User: Here are a target, an Lcl C-terminal domain-containing protein from Nitrospinaceae, and a 69-residue minibinder.

Target: MDAKDLYEDTPRGVIVDKKMNLEWLPKDARGDLGKWVTWDEANYYIQTMRNVYAGGHADWRLPTKEEALSLYNEDLSLVDWEGETIHIHPAFVPKCGRVIWTSEANEEGQACAVNLQDGTAEFVDKLNRDEYTTRLVRSPNSKGK

Starting design: GEEERERKLREFLKEVERLVEATPPEEHIDLFFEIMREADARGFEEDTGKIIAAANAFLSRKKKERERQ

Predicted structure:
């Protein structure tokens, strides 16, 4: 299956991810809030999006590192907020951030972030804000998650 | 100063609370985005975490009140 066929925009306002059996919201936090977020602010944003039933669902979460890395494919391209190429499916809304927070955190005040420009992951200070965003994901076929 | 900024932020958050209370739940997602844009317009961009947390608390409380009805 071509990389272009692994993601499908739907009338429900979510993107179906056939690669990982996930659903994503089309916009990132930068697109929704107009600003960058720390790791804690990303978690508050997700709680709010659950409370308002964004996309018709209340089970949105941060992606895991593996789920975030799965978005990266060098054969896909989209433009970020400043016109630079990131390598995710063009069904996502453009003019977005390139570094997304994930759910992995450690006891040293760090959380894992994934760079969609080069497909790398790094633990960084949770207080980082400039140019950090996140994307919301859910597991549509899993109960109790 | 910092005291004036904190006073203005508290007044803004009281306004947000009133808006959430007056707004039907189906409009809350658009309201949330409007609150965040208004916060920027008022110079509160460094208070993003506080504003998101407060908005979430107001929205969660309103959701619970609706579930009891």
């Amino acid at each position: 299956m071509d990389a272009k066929d692994l993601y499908e925009d739907t009338p429900r306002g979510v993107i179906v991810d056939k690669k990982m059996n996930l659903e994503w919201l089309p916009k990132d936090a930068r697109g929704d809030l107009g600003k960058w977020v720390t790791w804690d602010e990303a978690n508050y944003y997700i709680q709010t999006m659950r409370n308002v039933y964004a996309g018709g669902h209340a089970d949105w979460r941060l992606p895991t590192k593996e789920e975030a890395l799965s978005l990266y494919n060098e054969d896909l391209s989209l433009v970020d907020w400043e016109g630079e190429t990131i390598h995710i499916h063009p069904a996502f809304v453009p003019k977005c951030g390139r570094v997304i927070w994930t759910s992995e955190a450690n006891e040293e005040g760090q959380a894992c972030a994934v760079n969609l420009q080069d497909g790398t992951a790094e633990f960084v200070d949770k207080l980082n804000r400039d140019e950090y965003t996140t994307r919301l994901v859910r597991s549509p076929n899993s109960k109790g998650k | 100063g910092e005291e004036e900024r904190e006073r203005k932020l508290r007044e803004f958050l009281k306004e947000v609370e009133r808006l959430v209370e007056a707004t039907p739940p189906e409009e809350h997602i658009d309201l949330f985005f409007e609150i965040m844009r208004e916060a920027d317009a008022r110079g509160f961009e460094e208070d993003t975490g506080k504003i998101i947390a407060a908005a979430n608390a107001f929205l969660s409380r309103k959701k619970k009140e609706r579930e009891r009805q």

How does the binder sit?

Expert: Its second and third helices form the interface. From helix 2, H28, I29, F32, F33 and M36 cover a largely hydrophobic patch that includes the target's L33, Y45, M49 and V52, while D40 forms a salt bridge with target K35. Helix 3 runs along the target from E41 to Y53, mixing nonpolar contacts with hydrogen bonds. All structures and binding outcomes here are computed, not measured.

Each variant is built on and compared with the reference, the best design so far.

User: What does F32W/D40F/L59V do?

Expert: Binder F32 lies against the target's L33, Y45, T48 and M49, D40 pairs with target K35, and L59 touches target V52. The variant is predicted to bind more weakly. It has no reliable placement, and although phenylalanine cannot keep the salt bridge, any of the mutations could be responsible.

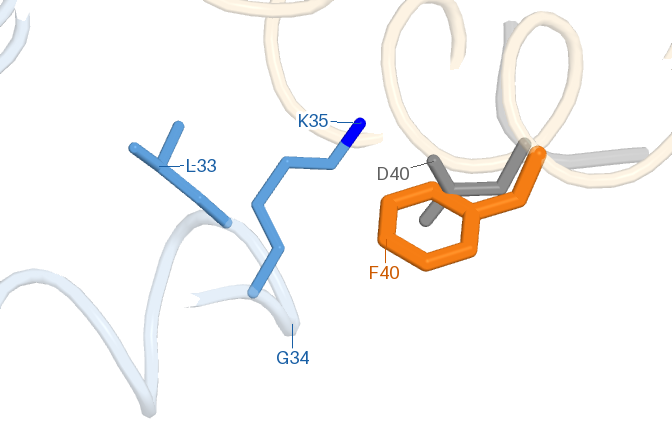
D40F overlaid on the reference pose, with the old side chain gray, the new one orange, and target L33, G34 and K35 blue. Dashes in these pictures mark polar contacts in a single prediction; the text goes by what most predictions agree on, which may be fewer bonds.

User: And N56Y?

Expert: Binder N56, on helix 3, hydrogen-bonds to the target's Q47 and N51 and rests against its T48. Predicted affinity is much lower, with no dependable bound structure. A bulky ring may not fit where the small amide sits.

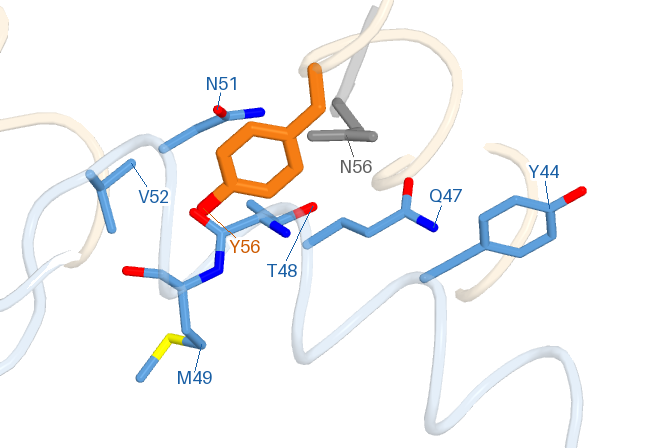
N56Y overlaid on the reference pose, near target Q47, T48 and N51.

User: What about N56T?

Expert: This replaces the same amide, the partner of target Q47 and N51. It too is predicted to weaken binding greatly, and the pose is uncertain. Threonine is small and polar, so asparagine's particular reach and bonding geometry probably matter too.

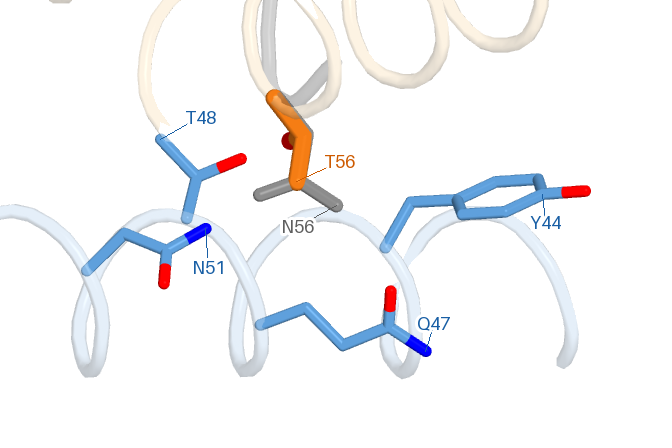
N56T superimposed on the reference pose, beside target Y44, Q47, T48 and N51.

User: How does I52L fare?

Expert: Binder I52, on helix 3, leans on target Y44. The mutation is expected to enhance affinity, and this variant becomes the reference. Leucine reaches both Y44 and Y45 of the target, perhaps because it branches farther from the backbone. Binder N56 also trades its hydrogen bond to target N51 for bonds to target T48 and the Y44 backbone.

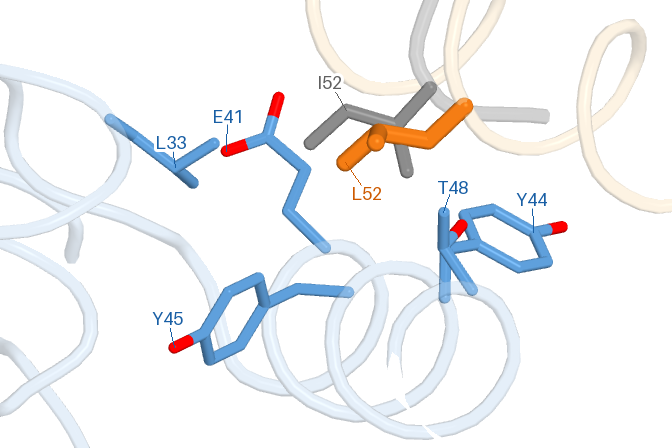
I52L among target E41, Y44 and Y45.

User: With L52 in place, what does N56F do?

Expert: Binder N56 now bonds to target Y44 and T48 and touches Q47. The variant is far less likely to bind, by the model. No trustworthy pose emerges, but phenylalanine's side chain cannot make those hydrogen bonds, a plausible cause.

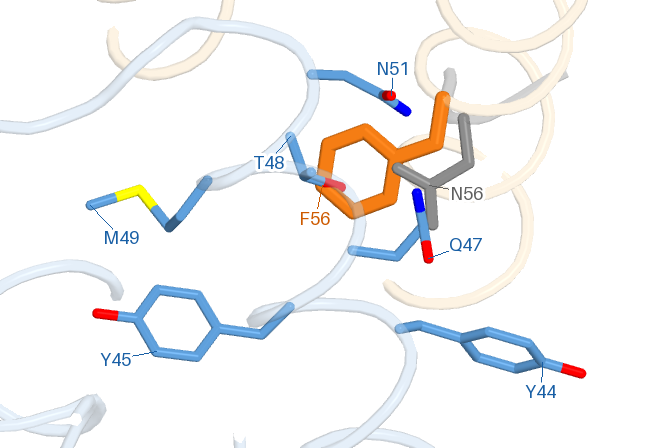
N56F overlaid on the reference pose, near target Y44, Q47 and T48.

User: And F32N/D40N/L59M?

Expert: On the target, F32 meets L33, T48 and M49, D40 meets K35, and L59 meets N51 and V52. Predicted affinity is far lower, and the binder's position is unresolved. Losing an aromatic ring and a charge could both hurt, though their effects cannot be separated from that of L59M.

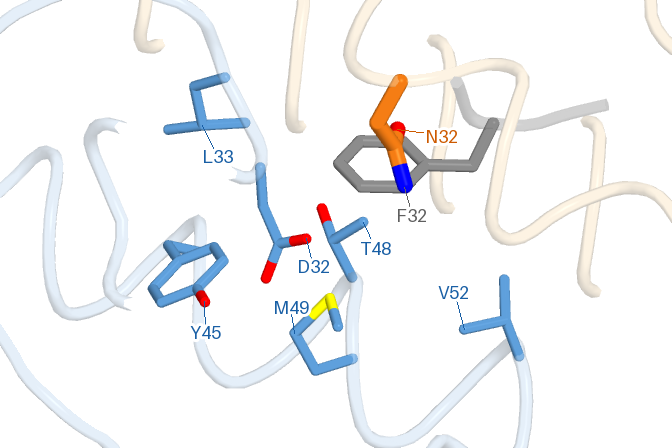
F32N with target L33, Y45, T48 and M49.

User: What does N56Y give on this reference?

Expert: It removes the amide bonded to target T48 and the Y44 backbone. As before, it is expected to reduce affinity sharply, leaving no reliable pose. Binder L52 apparently does not help accommodate a ring here.

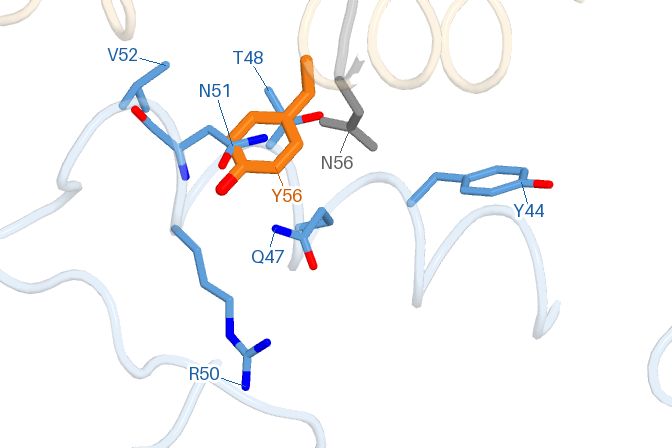
N56Y placed on the reference pose, by target Y44, Q47, T48 and N51.

User: What about the binder's own T48, with T48S?

Expert: This helix 3 threonine hydrogen-bonds to target K35 and nestles against both it and target E41. The variant is predicted to bind more weakly. Serine only grazes those residues, suggesting that threonine's methyl group fills space and helps orient the hydroxyl.

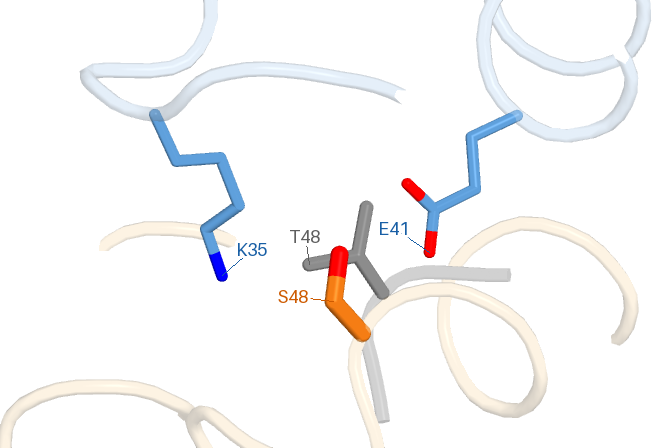
T48S beside target K35 and E41.

User: How about S60Y?

Expert: Binder S60, on helix 3, just brushes target N51. Predicted affinity is much higher, and S60Y joins I52L in the reference. The tyrosine makes no consistent target contact, so direct contacts do not explain the gain. Elsewhere the fit shifts, with binder I29 reaching target D32 and M49, and binder F33 reaching target L33.

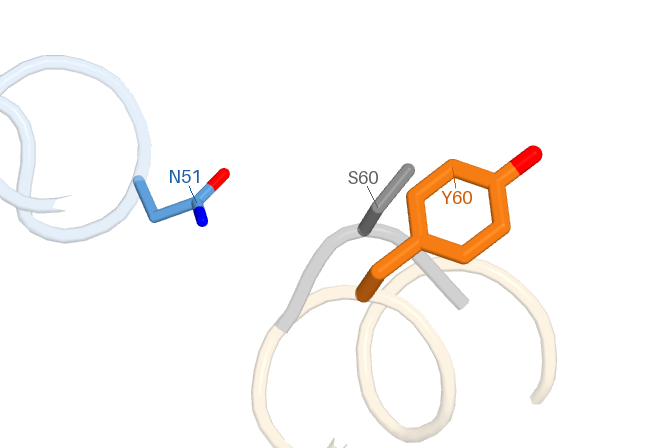
S60Y near target N51.

User: What happens with I29L?

Expert: Binder I29, on helix 2, sits against target D32, M49 and V52. The mutation is predicted to weaken binding considerably. Leucine keeps M49 and V52 but loses D32, and binder F33 loses target L33 and G34. In this background, the altered branching may change how helix 2 settles.

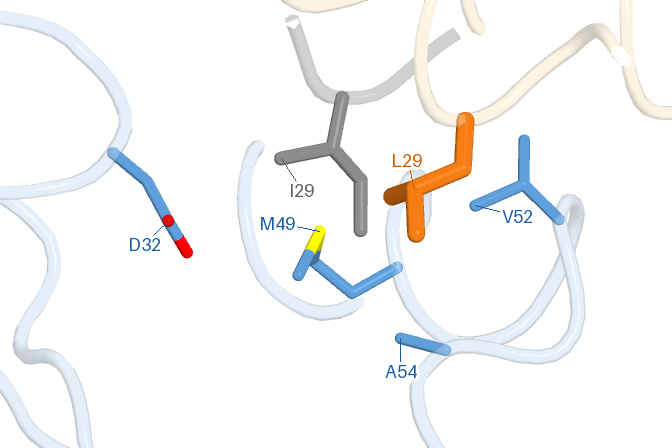
I29L with target D32, M49, V52 and A54.

User: And H28F?

Expert: Binder H28, on helix 2, touches target V52. Predicted affinity is essentially unchanged, so the reference keeps histidine. Phenylalanine finds no lasting contact, which suggests this position contributes little.

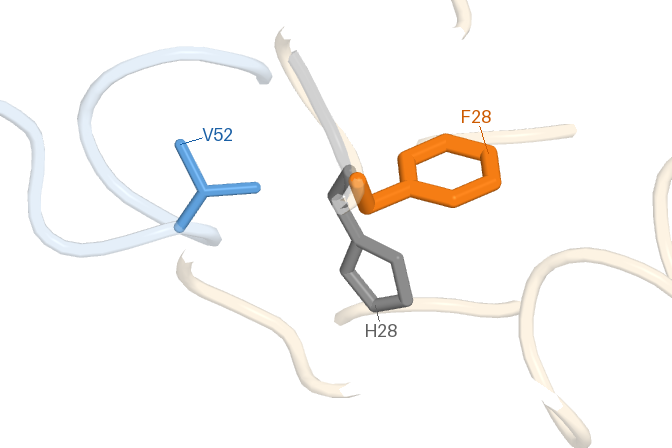
H28F next to target V52.

User: What does N56T do with L52 and Y60 present?

Expert: Binder N56 still bonds to target Y44 and T48 and lies against Q47. The variant is predicted to bind much more weakly. Yet threonine hydrogen-bonds to the target's Y44 backbone and T48, and its own backbone bonds to target N51. The contacts do not readily explain the loss, though the shorter, branched side chain may impose a poorer fit.

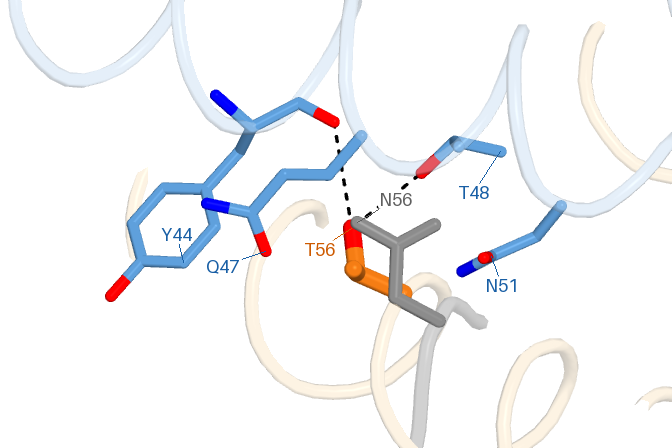
N56T among target Y44, Q47, T48 and N51.

User: How does F32W/A53W/L59H fare?

Expert: Binder F32, A53 and L59 touch target T48, Y44 and N51, respectively. By the model, this variant is much less likely to bind, and it has no convincing placement. Two tryptophans could crowd the interface, but no single mutation can be blamed.

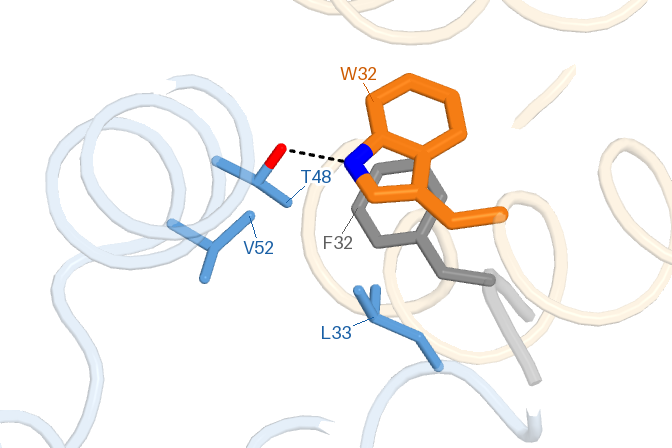
F32W with target L33, T48 and V52.

User: What about I29L/F44L/L59F?

Expert: Binder I29 contacts target D32, M49 and V52, binder F44 sits in a loop without a regular target partner, and L59 touches target N51. The variant is predicted to bind more tightly, and all three mutations enter the reference. L29 meets target M49, V52 and A54, L44 still has no regular partner, and F59 covers target T48 and V52. Binder F32 also regains target L33, Y45 and M49. Broader hydrophobic contact may explain the gain. Since I29L alone is unfavorable, its companions apparently offset or alter its effect.

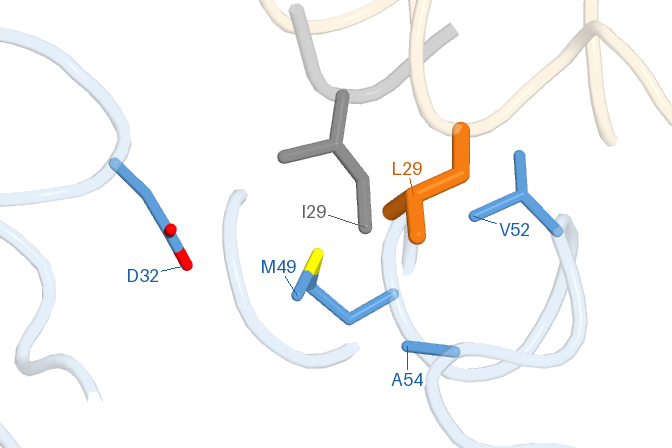
I29L beside target D32, M49, V52 and A54.

User: And L29G/F32I/D40S?

Expert: Binder L29 and F32 cover the patch around target M49, while D40 pairs with target K35. These mutations are expected to reduce affinity greatly, and no clear pose results. Together they shrink helix 2's hydrophobic face and remove its salt bridge, and glycine may also loosen the helix.

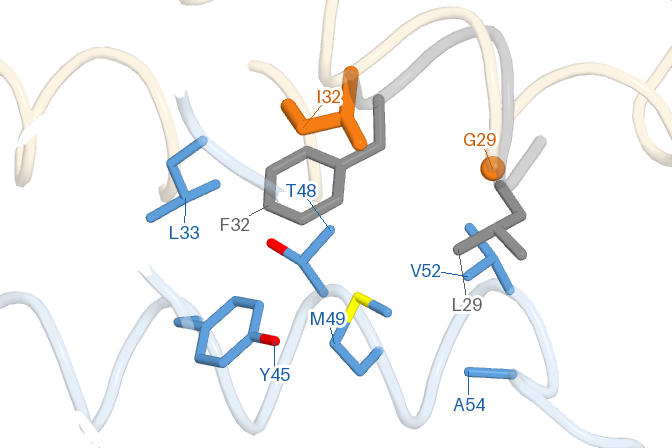
F32I and L29G with target L33, Y45, M49, V52 and A54.

User: What does T48S/L52I/N56F do?

Expert: Binder T48 contacts target K35 and E41, L52 touches target E41, and N56 hydrogen-bonds to target Q47, T48 and N51. Predicted affinity is far lower, with the bound arrangement in doubt. That fits the single-position comparisons, which favor the reference residue at each of these helix 3 sites.

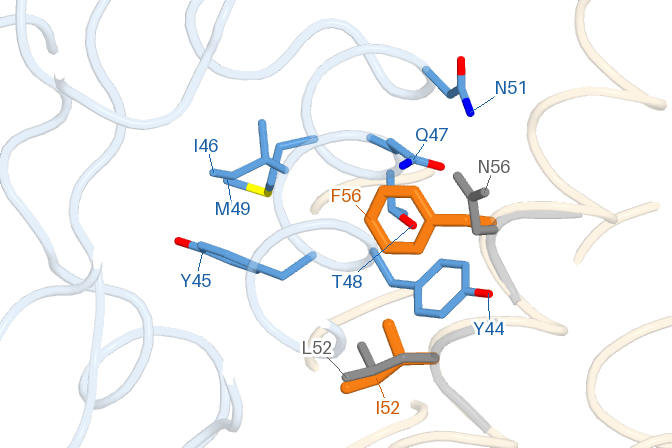
N56F and L52I overlaid on the reference pose, near target Y44, Y45, Q47 and T48.

User: How about Y60H?

Expert: In the current reference, binder Y60 rests against target N51. Predicted binding is about the same, so tyrosine stays. Histidine keeps that contact and adds a hydrogen bond to N51, so either polar ring seems acceptable.

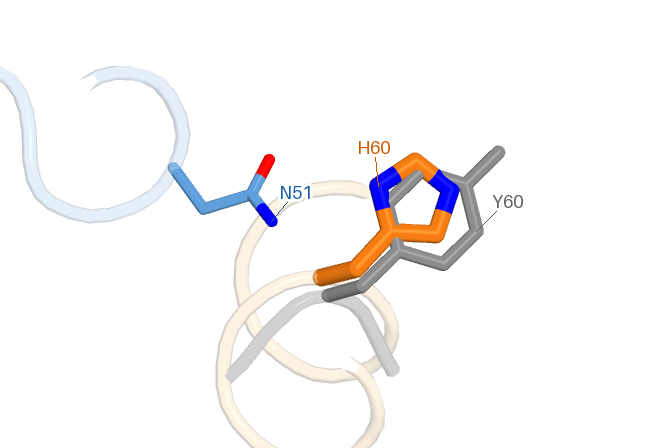
Y60H beside target N51.

User: And F59L?

Expert: Binder F59 spans target T48 and V52. Restoring leucine is predicted to weaken binding substantially. Leucine touches only V52, and binder K63 loses target N51. This isolates position 59 from the earlier triple mutation and suggests that the ring's wider reach matters in this background.

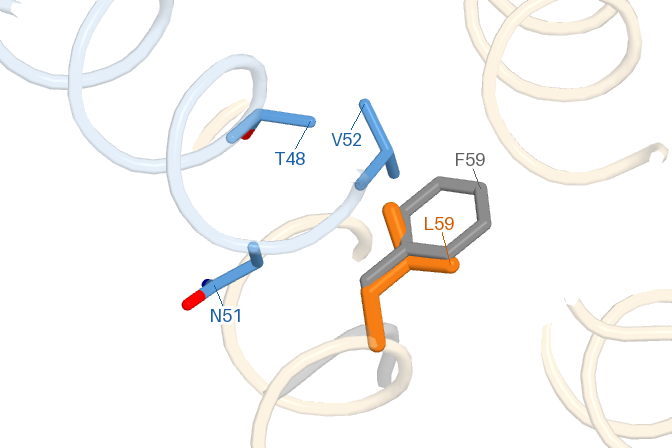
F59L with target T48, N51 and V52.

User: Which design is best overall?

Expert: The one carrying I29L/F44L/I52L/L59F/S60Y. Its predicted affinity is much higher than the starting design's, and its interface is modelled with confidence.

Final design: GEEERERKLREFLKEVERLVEATPPEEHLDLFFEIMREADARGLEEDTGKILAAANAFFYRKKKERERQ

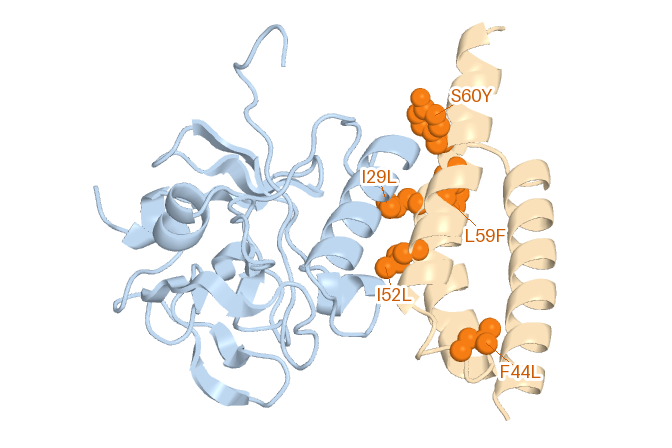
The whole final complex, with the target pale blue, the binder pale orange, and side chains that differ from the start as orange spheres.

User: What does this target want from a binder?

Expert: The predictions favor hydrophobic coverage around a precisely placed polar residue. That residue is binder N56, whose amide bonds to target Q47, T48 and N51. Elsewhere on binder helix 3, they favor threonine over serine at 48, leucine over isoleucine at 52, and phenylalanine over leucine at 59, facing target T48 and V52. Tyrosine or histidine suits binder position 60, though the reason is unclear.

On helix 2, they support keeping F32 against the patch around target L33 and M49, and an acidic D40 opposite target K35, although both change only in combined variants. Binder position 28 accepts histidine or phenylalanine. Position 29 carries an aliphatic side chain, but neither L29 nor the loop's L44 has a demonstrated benefit of its own.

The predictions argue against aromatic rings or threonine at binder position 56, against combinations that strip helix 2 of its hydrophobic contacts and salt bridge, and, more tentatively, against crowding the interface with tryptophans.